The target is a YdhG-like domain-containing protein from Micrococcales.

Target sequence: MVEAKTKPSDVSPDLLIDQAEPSGRREDARVLKEIMDRVTGEEAVVWGPTMIGYGSYRYTYESGHSGEAMILGFAPRKASMSIYGLQTWAPEELLEQLGKTKLGRDCIWVGRFSSLNLEVLEELVRLAWSRRKELQAMFPGDA

Starting nanobody, numbered sequentially along the chain: QVQLQESGGGLVQAGGSLRLSCAASGNTRYIFAMGWYRQAPGKEREFVAAILRSGIIGYADSVKGRFTISRDNAKNTVYLQMNSLKPEDTAVYYCASNITSYWGQGTQVTVSS

Predicted structure:
Amino acid sequence: MVEAKTKPSDVSPDLLIDQAEPSGRREDARVLKEIMDRVTGEEAVVWGPTMIGYGSYRYTYESGHSGEAMILGFAPRKASMSIYGLQTWAPEELLEQLGKTKLGRDCIWVGRFSSLNLEVLEELVRLAWSRRKELQAMFPGDA
Amino acid sequence: QVQLQESGGGLVQAGGSLRLSCAASGNTRYIFAMGWYRQAPGKEREFVAAILRSGIIGYADSVKGRFTISRDNAKNTVYLQMNSLKPEDTAVYYCASNITSYWGQGTQVTVSS
Repeated sequence: MVEAKTKPSDVSPDLLIDQAEPSGRREDARVLKEIMDRVTGEEAVVWGPTMIGYGSYRYTYESGHSGEAMILGFAPRKASMSIYGLQTWAPEELLEQLGKTKLGRDCIWVGRFSSLNLEVLEELVRLAWSRRKELQAMFPGDA
Repeated sequence: QVQLQESGGGLVQAGGSLRLSCAASGNTRYIFAMGWYRQAPGKEREFVAAILRSGIIGYADSVKGRFTISRDNAKNTVYLQMNSLKPEDTAVYYCASNITSYWGQGTQVTVSS
């Protein structure tokens, strides 16, 4: 669950990527950042301690808890890459064609990008970003 | 692939209530959002309510306070409880998964004065 990435920070996304381990994680993070930079046309912002994100929306859970989250993003983790924001709009066929993944409730976990179809990954990023205003309108959070 | 089956529509007097259901089957592990849209004759399909797998919920302004979306994850089913119905709520109501990736067949709701 991506509970409130409570605030964007001044930490450099590039510095965060440069510090990721192992080296394969850094390589894959640079690929993903390039894709998201190009698709979104926006600057990446670090959220929480370890997430790199694009855009924002406000959310409310069934419980009534609310906060703010990035629309798209990722976190280079030691064990895997966590990718956020793709699932809301994802047709089954694209997820099946994406490659070797684990589908979580709030994110997709990926080992190495060599196991992925990068064209499908980019298509999922484009799809999610193209629907950002609909996301914001559907989930405006507490008013 | 995912199949969506709606039920619960019908004719109701203004001020009344209906409960719509949408049951999902097939590759339901690929369902990360379910929601309701509606389309009145001569109008565009419009968003009504949605619930994400994470539990995030949202409503169109026109239905806030009157409609409640809920789910039963064990049955892969999402519900729309519609209270205080108005004639302007008359429409075909569609269930959708992953917002707009898959659609049900629609169920007619008619609210008479």

Every structure here is computed rather than measured, so read each effect on binding as a prediction.

How does the mutant p.Ser54Asn + p.Ile99Leu + p.Ser101Val compare with the starting nanobody?

Result: Predicted binding is stronger, and this mutant becomes the template, the best design so far, on which new mutations are made. In CDR2, Ser54 only grazes the target, whereas the longer Asn54 hydrogen-bonds to target Asp106. In CDR3, Leu99 keeps the contacts of Ile99 with target Thr88, Trp89 and Met138, and Val101 packs against target Trp89 and Pro91, which serine scarcely reaches. Those rings plausibly suit a nonpolar partner, though no mutation is tested alone.

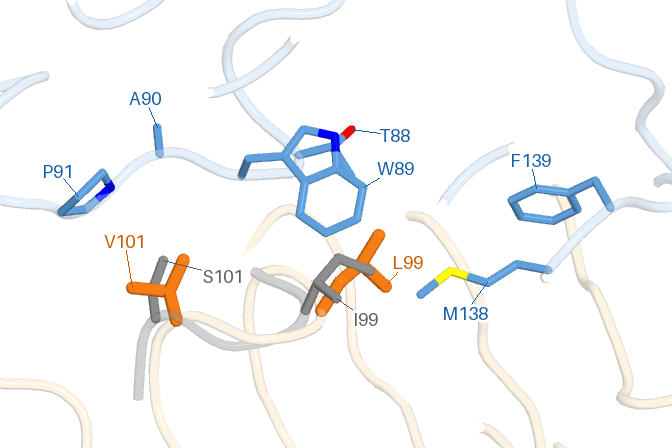
Binder p.Ile99Leu + p.Ser101Val beside target Thr88, Trp89, Pro91 and Met138, with old side chains gray, new ones orange and target residues blue. Each close-up shows one of several predicted models, with close polar atoms joined by dashes; some don't hold up in repeat predictions, and the text doesn't count them.

What does p.Gly58Lys + p.Tyr102Asn do to the template?

Result: Computed binding goes down sharply, and the template stays. The mutant has no reliable modeled placement, so only the old contacts offer clues. CDR2 Gly58 lies near target Met138 and Phe139, a greasy spot that may not accommodate a long, charged lysine. CDR3 Tyr102 hydrogen-bonds to the backbone of target Glu92, perhaps beyond an asparagine's reach.

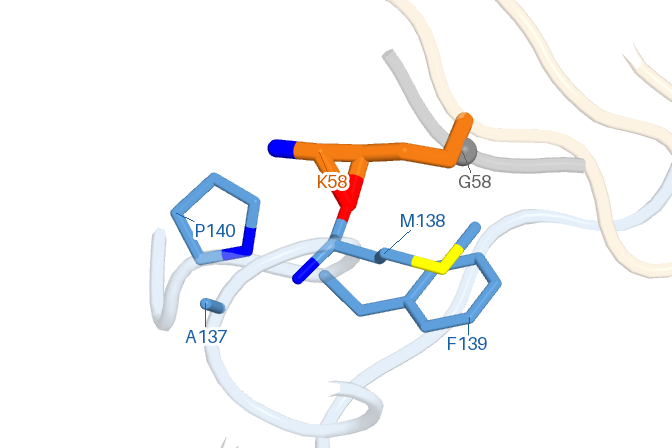
Binder p.Gly58Lys near target Met138 and Phe139.

How does p.Phe32Tyr + p.Gly55Met fare?

Result: The pair is predicted to be advantageous and is carried forward. In CDR1, Phe32 packs against target Gln87 and Leu103; Tyr32 keeps Gln87 and exchanges Leu103 for Thr88, polar surroundings that may suit its hydroxyl. In CDR2, Met55 preserves the backbone hydrogen bond of Gly55 to target Glu62. Elsewhere, binder Arg53 gains hydrogen bonds to target Gln87 and the Gly104 backbone, and binder Asn27 gains one to target Glu96.

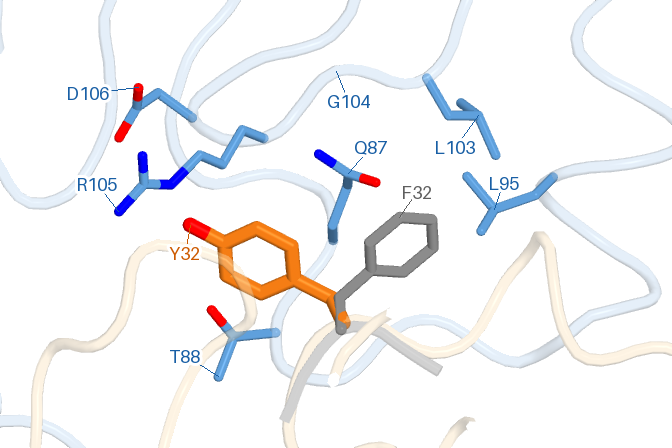
Binder p.Phe32Tyr among target Gln87, Thr88, Leu103 and Gly104.

What happens with p.Asn27Ser + p.Leu52Met + p.Met55Gly + p.Gly58Ala?

Result: The calculation favors this mutant, which becomes the template. CDR1 Ser27 keeps the hydrogen bond to target Glu92 but drops that to Glu96. In CDR2, Gly55 holds the same backbone bond as methionine, and Met52 gives up leucine's packing on target Phe139, as does the unchanged binder Ala50. However, Ala58 now packs against target Met138 and Phe139, its methyl perhaps filling space that glycine leaves empty. Binder Asn54 and Val101 also pick up packing on target Asp106 and Trp89, respectively. The credit cannot be divided among these mutations.

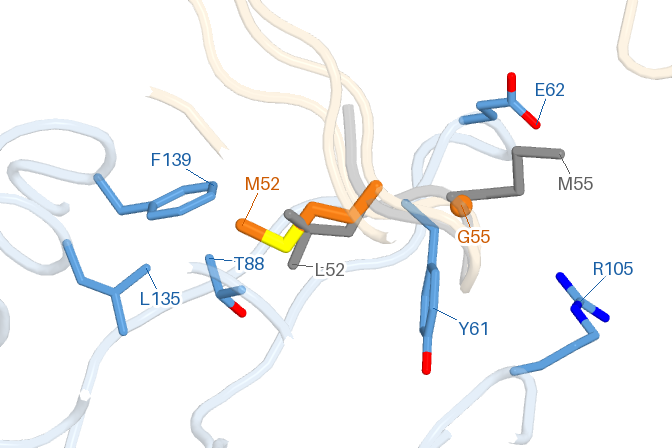
Binder p.Leu52Met + p.Met55Gly with target Glu62, Thr88, Leu135 and Phe139.

Where does p.Arg29Ile + p.Gly55Ala + p.Leu99Phe stand against the template?

Result: Predicted binding is much weaker, so the template is kept. CDR1 position 29 hardly meets target Leu103 with either side chain. CDR2 Ala55 loses the backbone bond to target Glu62, although the larger methionine retains it, so size alone is no explanation. CDR3 Phe99 adds target Leu135 to leucine's contacts, but binder Tyr32 loses its packing on target Thr88, and binder Asn98 on Thr88 and Trp89. The ring may be displacing its neighbors.

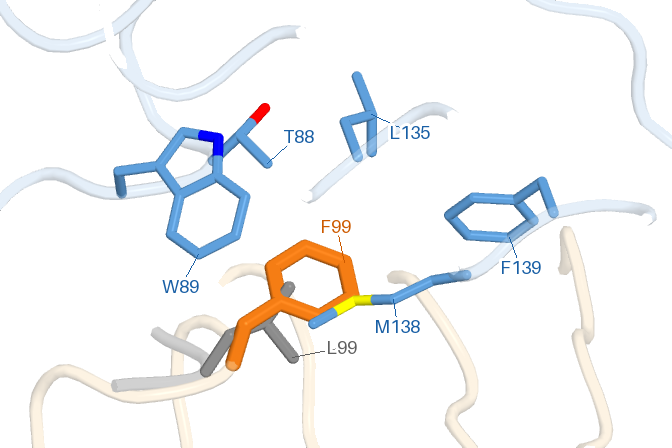
Binder p.Leu99Phe among target Thr88, Trp89, Leu135 and Met138.

What is the effect of p.Ile56Arg + p.Ile57Arg in CDR2?

Result: These mutations are predicted to be damaging and are set aside. Ile56 packs against target Met1, Tyr59, Tyr61 and Phe139. Arg56 gains a hydrogen bond to target Tyr57 but loses Met1 and Tyr61. Arg57 forfeits both the backbone hydrogen bond to target Thr60 and the packing on Glu62. Isoleucine, branched near its backbone, favors an extended chain and probably pairs better with this target strand.

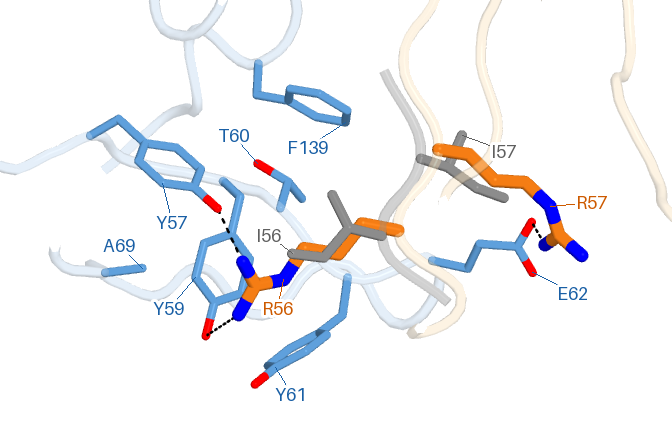
Binder p.Ile56Arg + p.Ile57Arg beside target Tyr57, Tyr59, Thr60, Tyr61 and Glu62.

How does the template respond to p.Tyr30Arg + p.Tyr32Leu in CDR1?

Result: The mutant is strongly disfavored by the calculation and is dropped. Its position on the target is uncertain. In the template, Tyr30 lies against target Glu92, Leu95, Glu96 and Leu103, and Tyr32 against Gln87 and Thr88. Losing both broad rings likely removes much of this loop's packing.

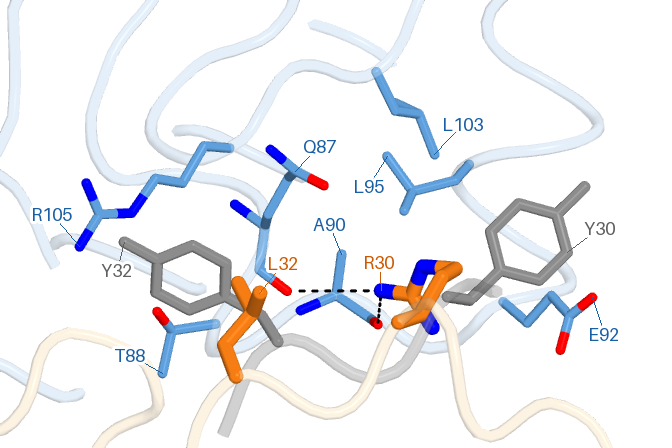
Binder p.Tyr30Arg + p.Tyr32Leu near target Gln87, Thr88, Glu92, Leu95 and Leu103.

What follows from p.Tyr32Phe + p.Ala58Gly?

Result: Computed binding goes down, leaving the template in place. CDR1 Phe32 shifts from target Thr88 back to Leu103, and binder Arg53 loses its hydrogen bonds to target Gln87 and Gly104. CDR2 Gly58 only brushes target Met138 and Phe139. The tyrosine hydroxyl may help organize Arg53, but the missing methyl could matter too.

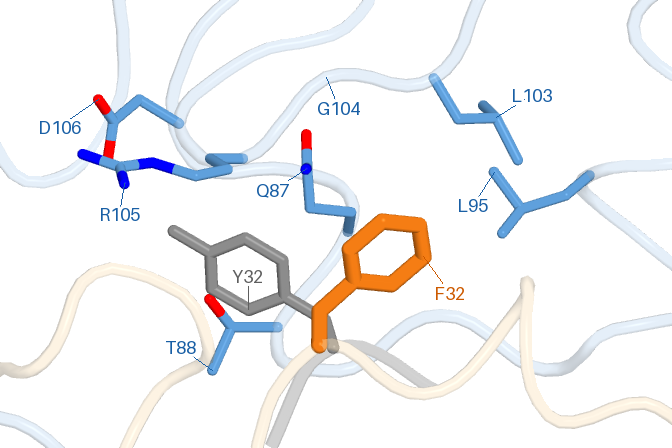
Binder p.Tyr32Phe among target Gln87, Thr88, Leu103 and Gly104.

How does p.Arg29Phe + p.Tyr32Leu + p.Ile56Glu + p.Thr100Asn perform?

Result: The combination is predicted to be severely damaging and is not kept. No trustworthy complex emerges. CDR1 Arg29 has little contact to lose, but the other mutations remove the Tyr32 ring, put a charge where CDR2 Ile56 meets aromatic target residues, and replace CDR3 Thr100, which hydrogen-bonds to target Arg131. Any of these could contribute.

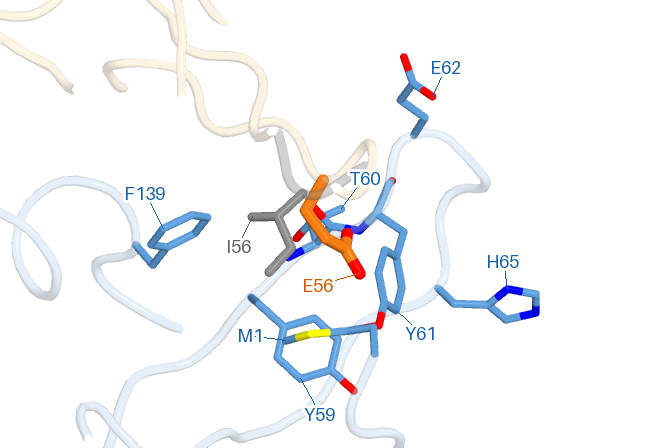
Binder p.Ile56Glu, laid onto the template's pose, near target Met1, Tyr59, Tyr61 and Phe139.

What does p.Ala33Gly + p.Asn54Ile + p.Ile56Arg bring?

Result: Predicted binding is weaker, and the template stands. CDR1 Gly33 gives up a marginal contact with target Thr88. In CDR2, Ile54 still packs against target Arg105 and Asp106 but lacks the hydrogen bond from the Asn54 backbone to Arg105. Arg56 again bonds to target Tyr57, this time losing Met1 and Phe139, which suggests that the bond is a poor exchange for nonpolar packing. In CDR3, Thr100 gains packing on target Trp89 while Asn98 loses it on Thr88.

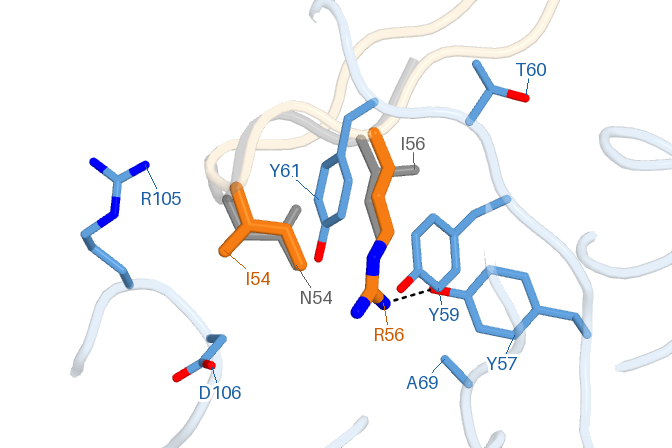
Binder p.Asn54Ile + p.Ile56Arg with target Tyr57, Tyr59, Tyr61, Arg105 and Asp106.

How does p.Tyr32Phe + p.Gly55Leu compare with the template?

Result: Computed binding drops steeply, and neither mutation is retained. CDR1 Phe32 again swaps target Thr88 for Leu103, and binder Arg53 loses its bond to target Gln87. CDR2 Leu55 keeps the backbone bond to target Glu62, but neighboring Asn54 stops packing on target Asp106. These modest changes do not fully explain so large a fall.

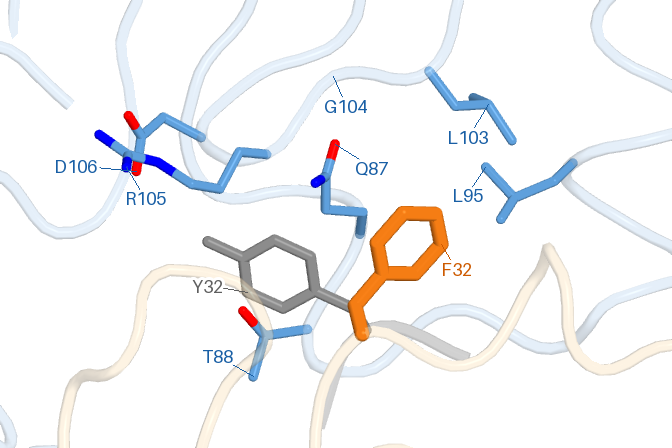
Binder p.Tyr32Phe beside target Gln87, Thr88, Leu103 and Asp106.

What is predicted for p.Tyr32Phe + p.Ala33Thr + p.Leu99Phe?

Result: The calculation heavily disfavors this mutant, so the template is unchanged. In CDR1, Phe32 makes the same swap, binder Arg53 again loses its bond to target Gln87, and Thr33, like alanine, only skims target Thr88. In CDR3, Phe99 reaches target Leu135 while Asn98 loses its packing on target Trp89. That loss accompanies Phe99 both times, suggesting that the ring is too bulky here.

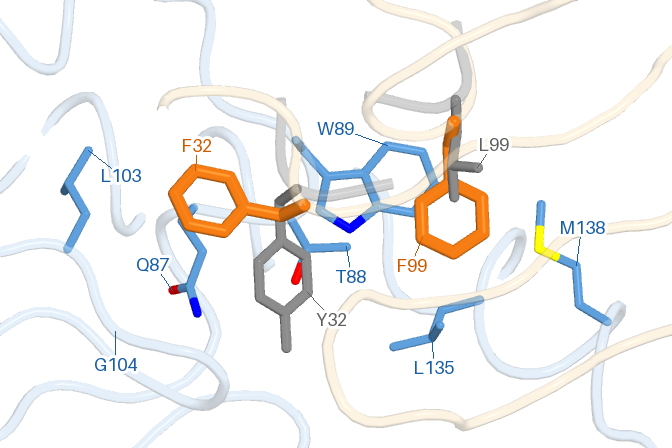
Binder p.Tyr32Phe + p.Leu99Phe with target Gln87, Thr88, Trp89, Leu135 and Met138.

What happens when the template receives p.Ser27Gly + p.Tyr59Phe + p.Asn98Asp?

Result: Predicted binding is far weaker, and the mutant is discarded. CDR1 Gly27 has no hydroxyl and loses serine's hydrogen bond to target Glu92. Binder position 59, in CDR2, stays marginal to target Met138. CDR3 Asn98 packs against target Thr88 and Trp89 and hydrogen-bonds to the Ala90 backbone, whereas Asp98 hardly engages them. Aspartate lacks the amide's hydrogen-bond donor, and its charge is probably costly to bury.

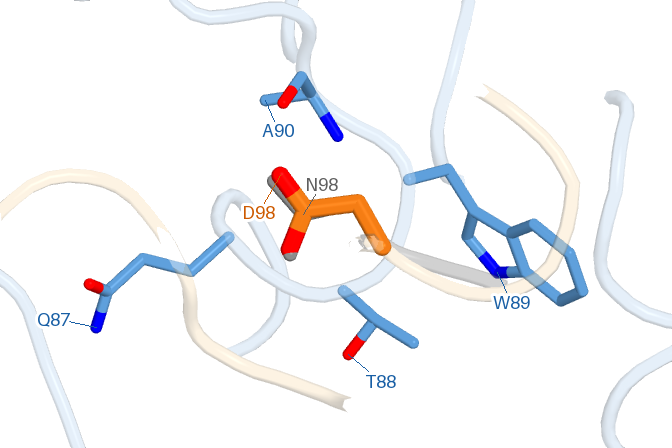
Binder p.Asn98Asp beside target Gln87, Thr88, Trp89 and Ala90.

How does p.Ser27Asn + p.Tyr32Asn + p.Ile57Thr + p.Thr100Glu fare?

Result: Computed binding goes down greatly, so the template remains. Each new residue gains a polar interaction with the target: in CDR1, Asn27 with Glu96 and Asn32 with Thr88; in CDR2, Thr57 with the Thr60 backbone; and in CDR3, Glu100 with Arg131, a salt bridge replacing a hydrogen bond. Yet binder Arg53 loses its bond to target Gln87, and binder Asn98 and Val101 stop packing on target Trp89. Polar bonds must compete with water and apparently fail to repay these losses.

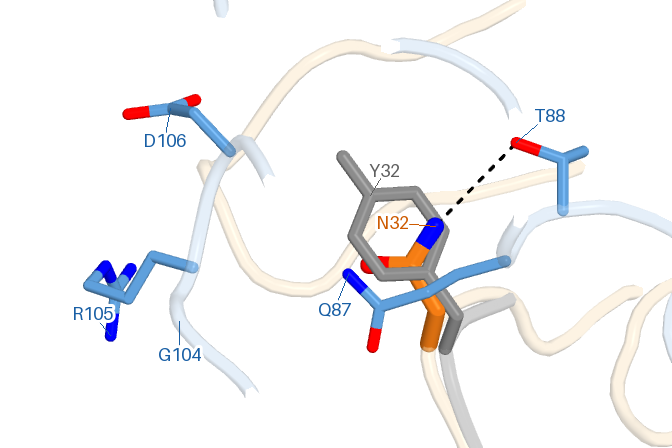
Binder p.Tyr32Asn near target Gln87, Thr88 and Gly104.

What does p.Ile56Leu + p.Ile57Arg + p.Val101Ile do?

Result: This mutant is disfavored by the calculation and is not adopted. In CDR2, Leu56 keeps target Tyr59 and Tyr61 but loses Met1 and Phe139, so shape may matter as well as hydrophobicity. Arg57 again loses the backbone bond to target Thr60, and binder Asn54 no longer packs on target Asp106. CDR3 Ile101 matches valine's contacts with target Trp89 and Pro91, making CDR2 the likelier cause.

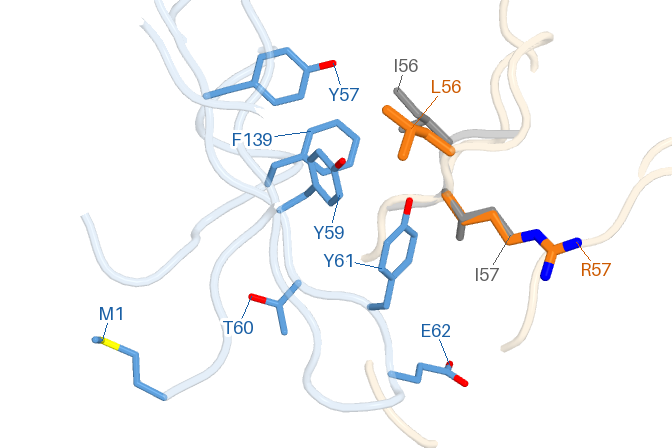
Binder p.Ile56Leu + p.Ile57Arg beside target Met1, Tyr59, Thr60, Tyr61 and Phe139.

The best design overall is the fourth mutant, with a confidently modeled interface and much stronger predicted binding than the start. It carries p.Asn27Ser + p.Phe32Tyr + p.Leu52Met + p.Ser54Asn + p.Gly58Ala + p.Ile99Leu + p.Ser101Val.

Final sequence: QVQLQESGGGLVQAGGSLRLSCAASGSTRYIYAMGWYRQAPGKEREFVAAIMRNGIIAYADSVKGRFTISRDNAKNTVYLQMNSLKPEDTAVYYCASNLTVYWGQGTQVTVSS

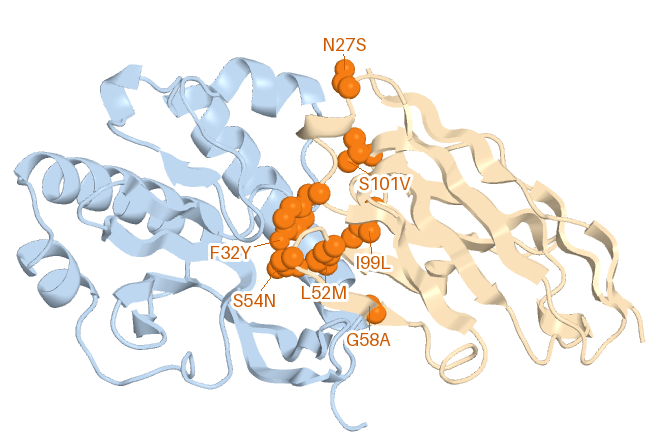
The whole final complex, with the target pale blue, the binder pale orange and side chains that differ from the start as orange spheres.

What does this target want from a binder? Since mutations always come in groups, each preference is an inference. In CDR1, the predictions favor a small hydrogen-bonding residue at 27 for target Glu92, Tyr30 against the target's Leu95 helix, and Tyr32 beside target Gln87 and Thr88. In CDR2, they favor Arg53 and Asn54 against the target loop around Arg105, backbone pairing from Gly55 and Ile57 to target Glu62 and Thr60, Ile56 among the target's aromatic rings, and a small Ala58 against target Met138 and Phe139. Framework Arg71 adds a salt bridge to target Glu62. In CDR3, they favor neutral Asn98 and medium-sized aliphatic residues at 99 and 101 around target Trp89, with Thr100 and Tyr102 supplying hydrogen bonds.

The predictions argue against charges at binder positions 56 to 58 and 98, a phenylalanine at 99, replacing either CDR1 tyrosine, and adding polar bonds at the expense of close packing.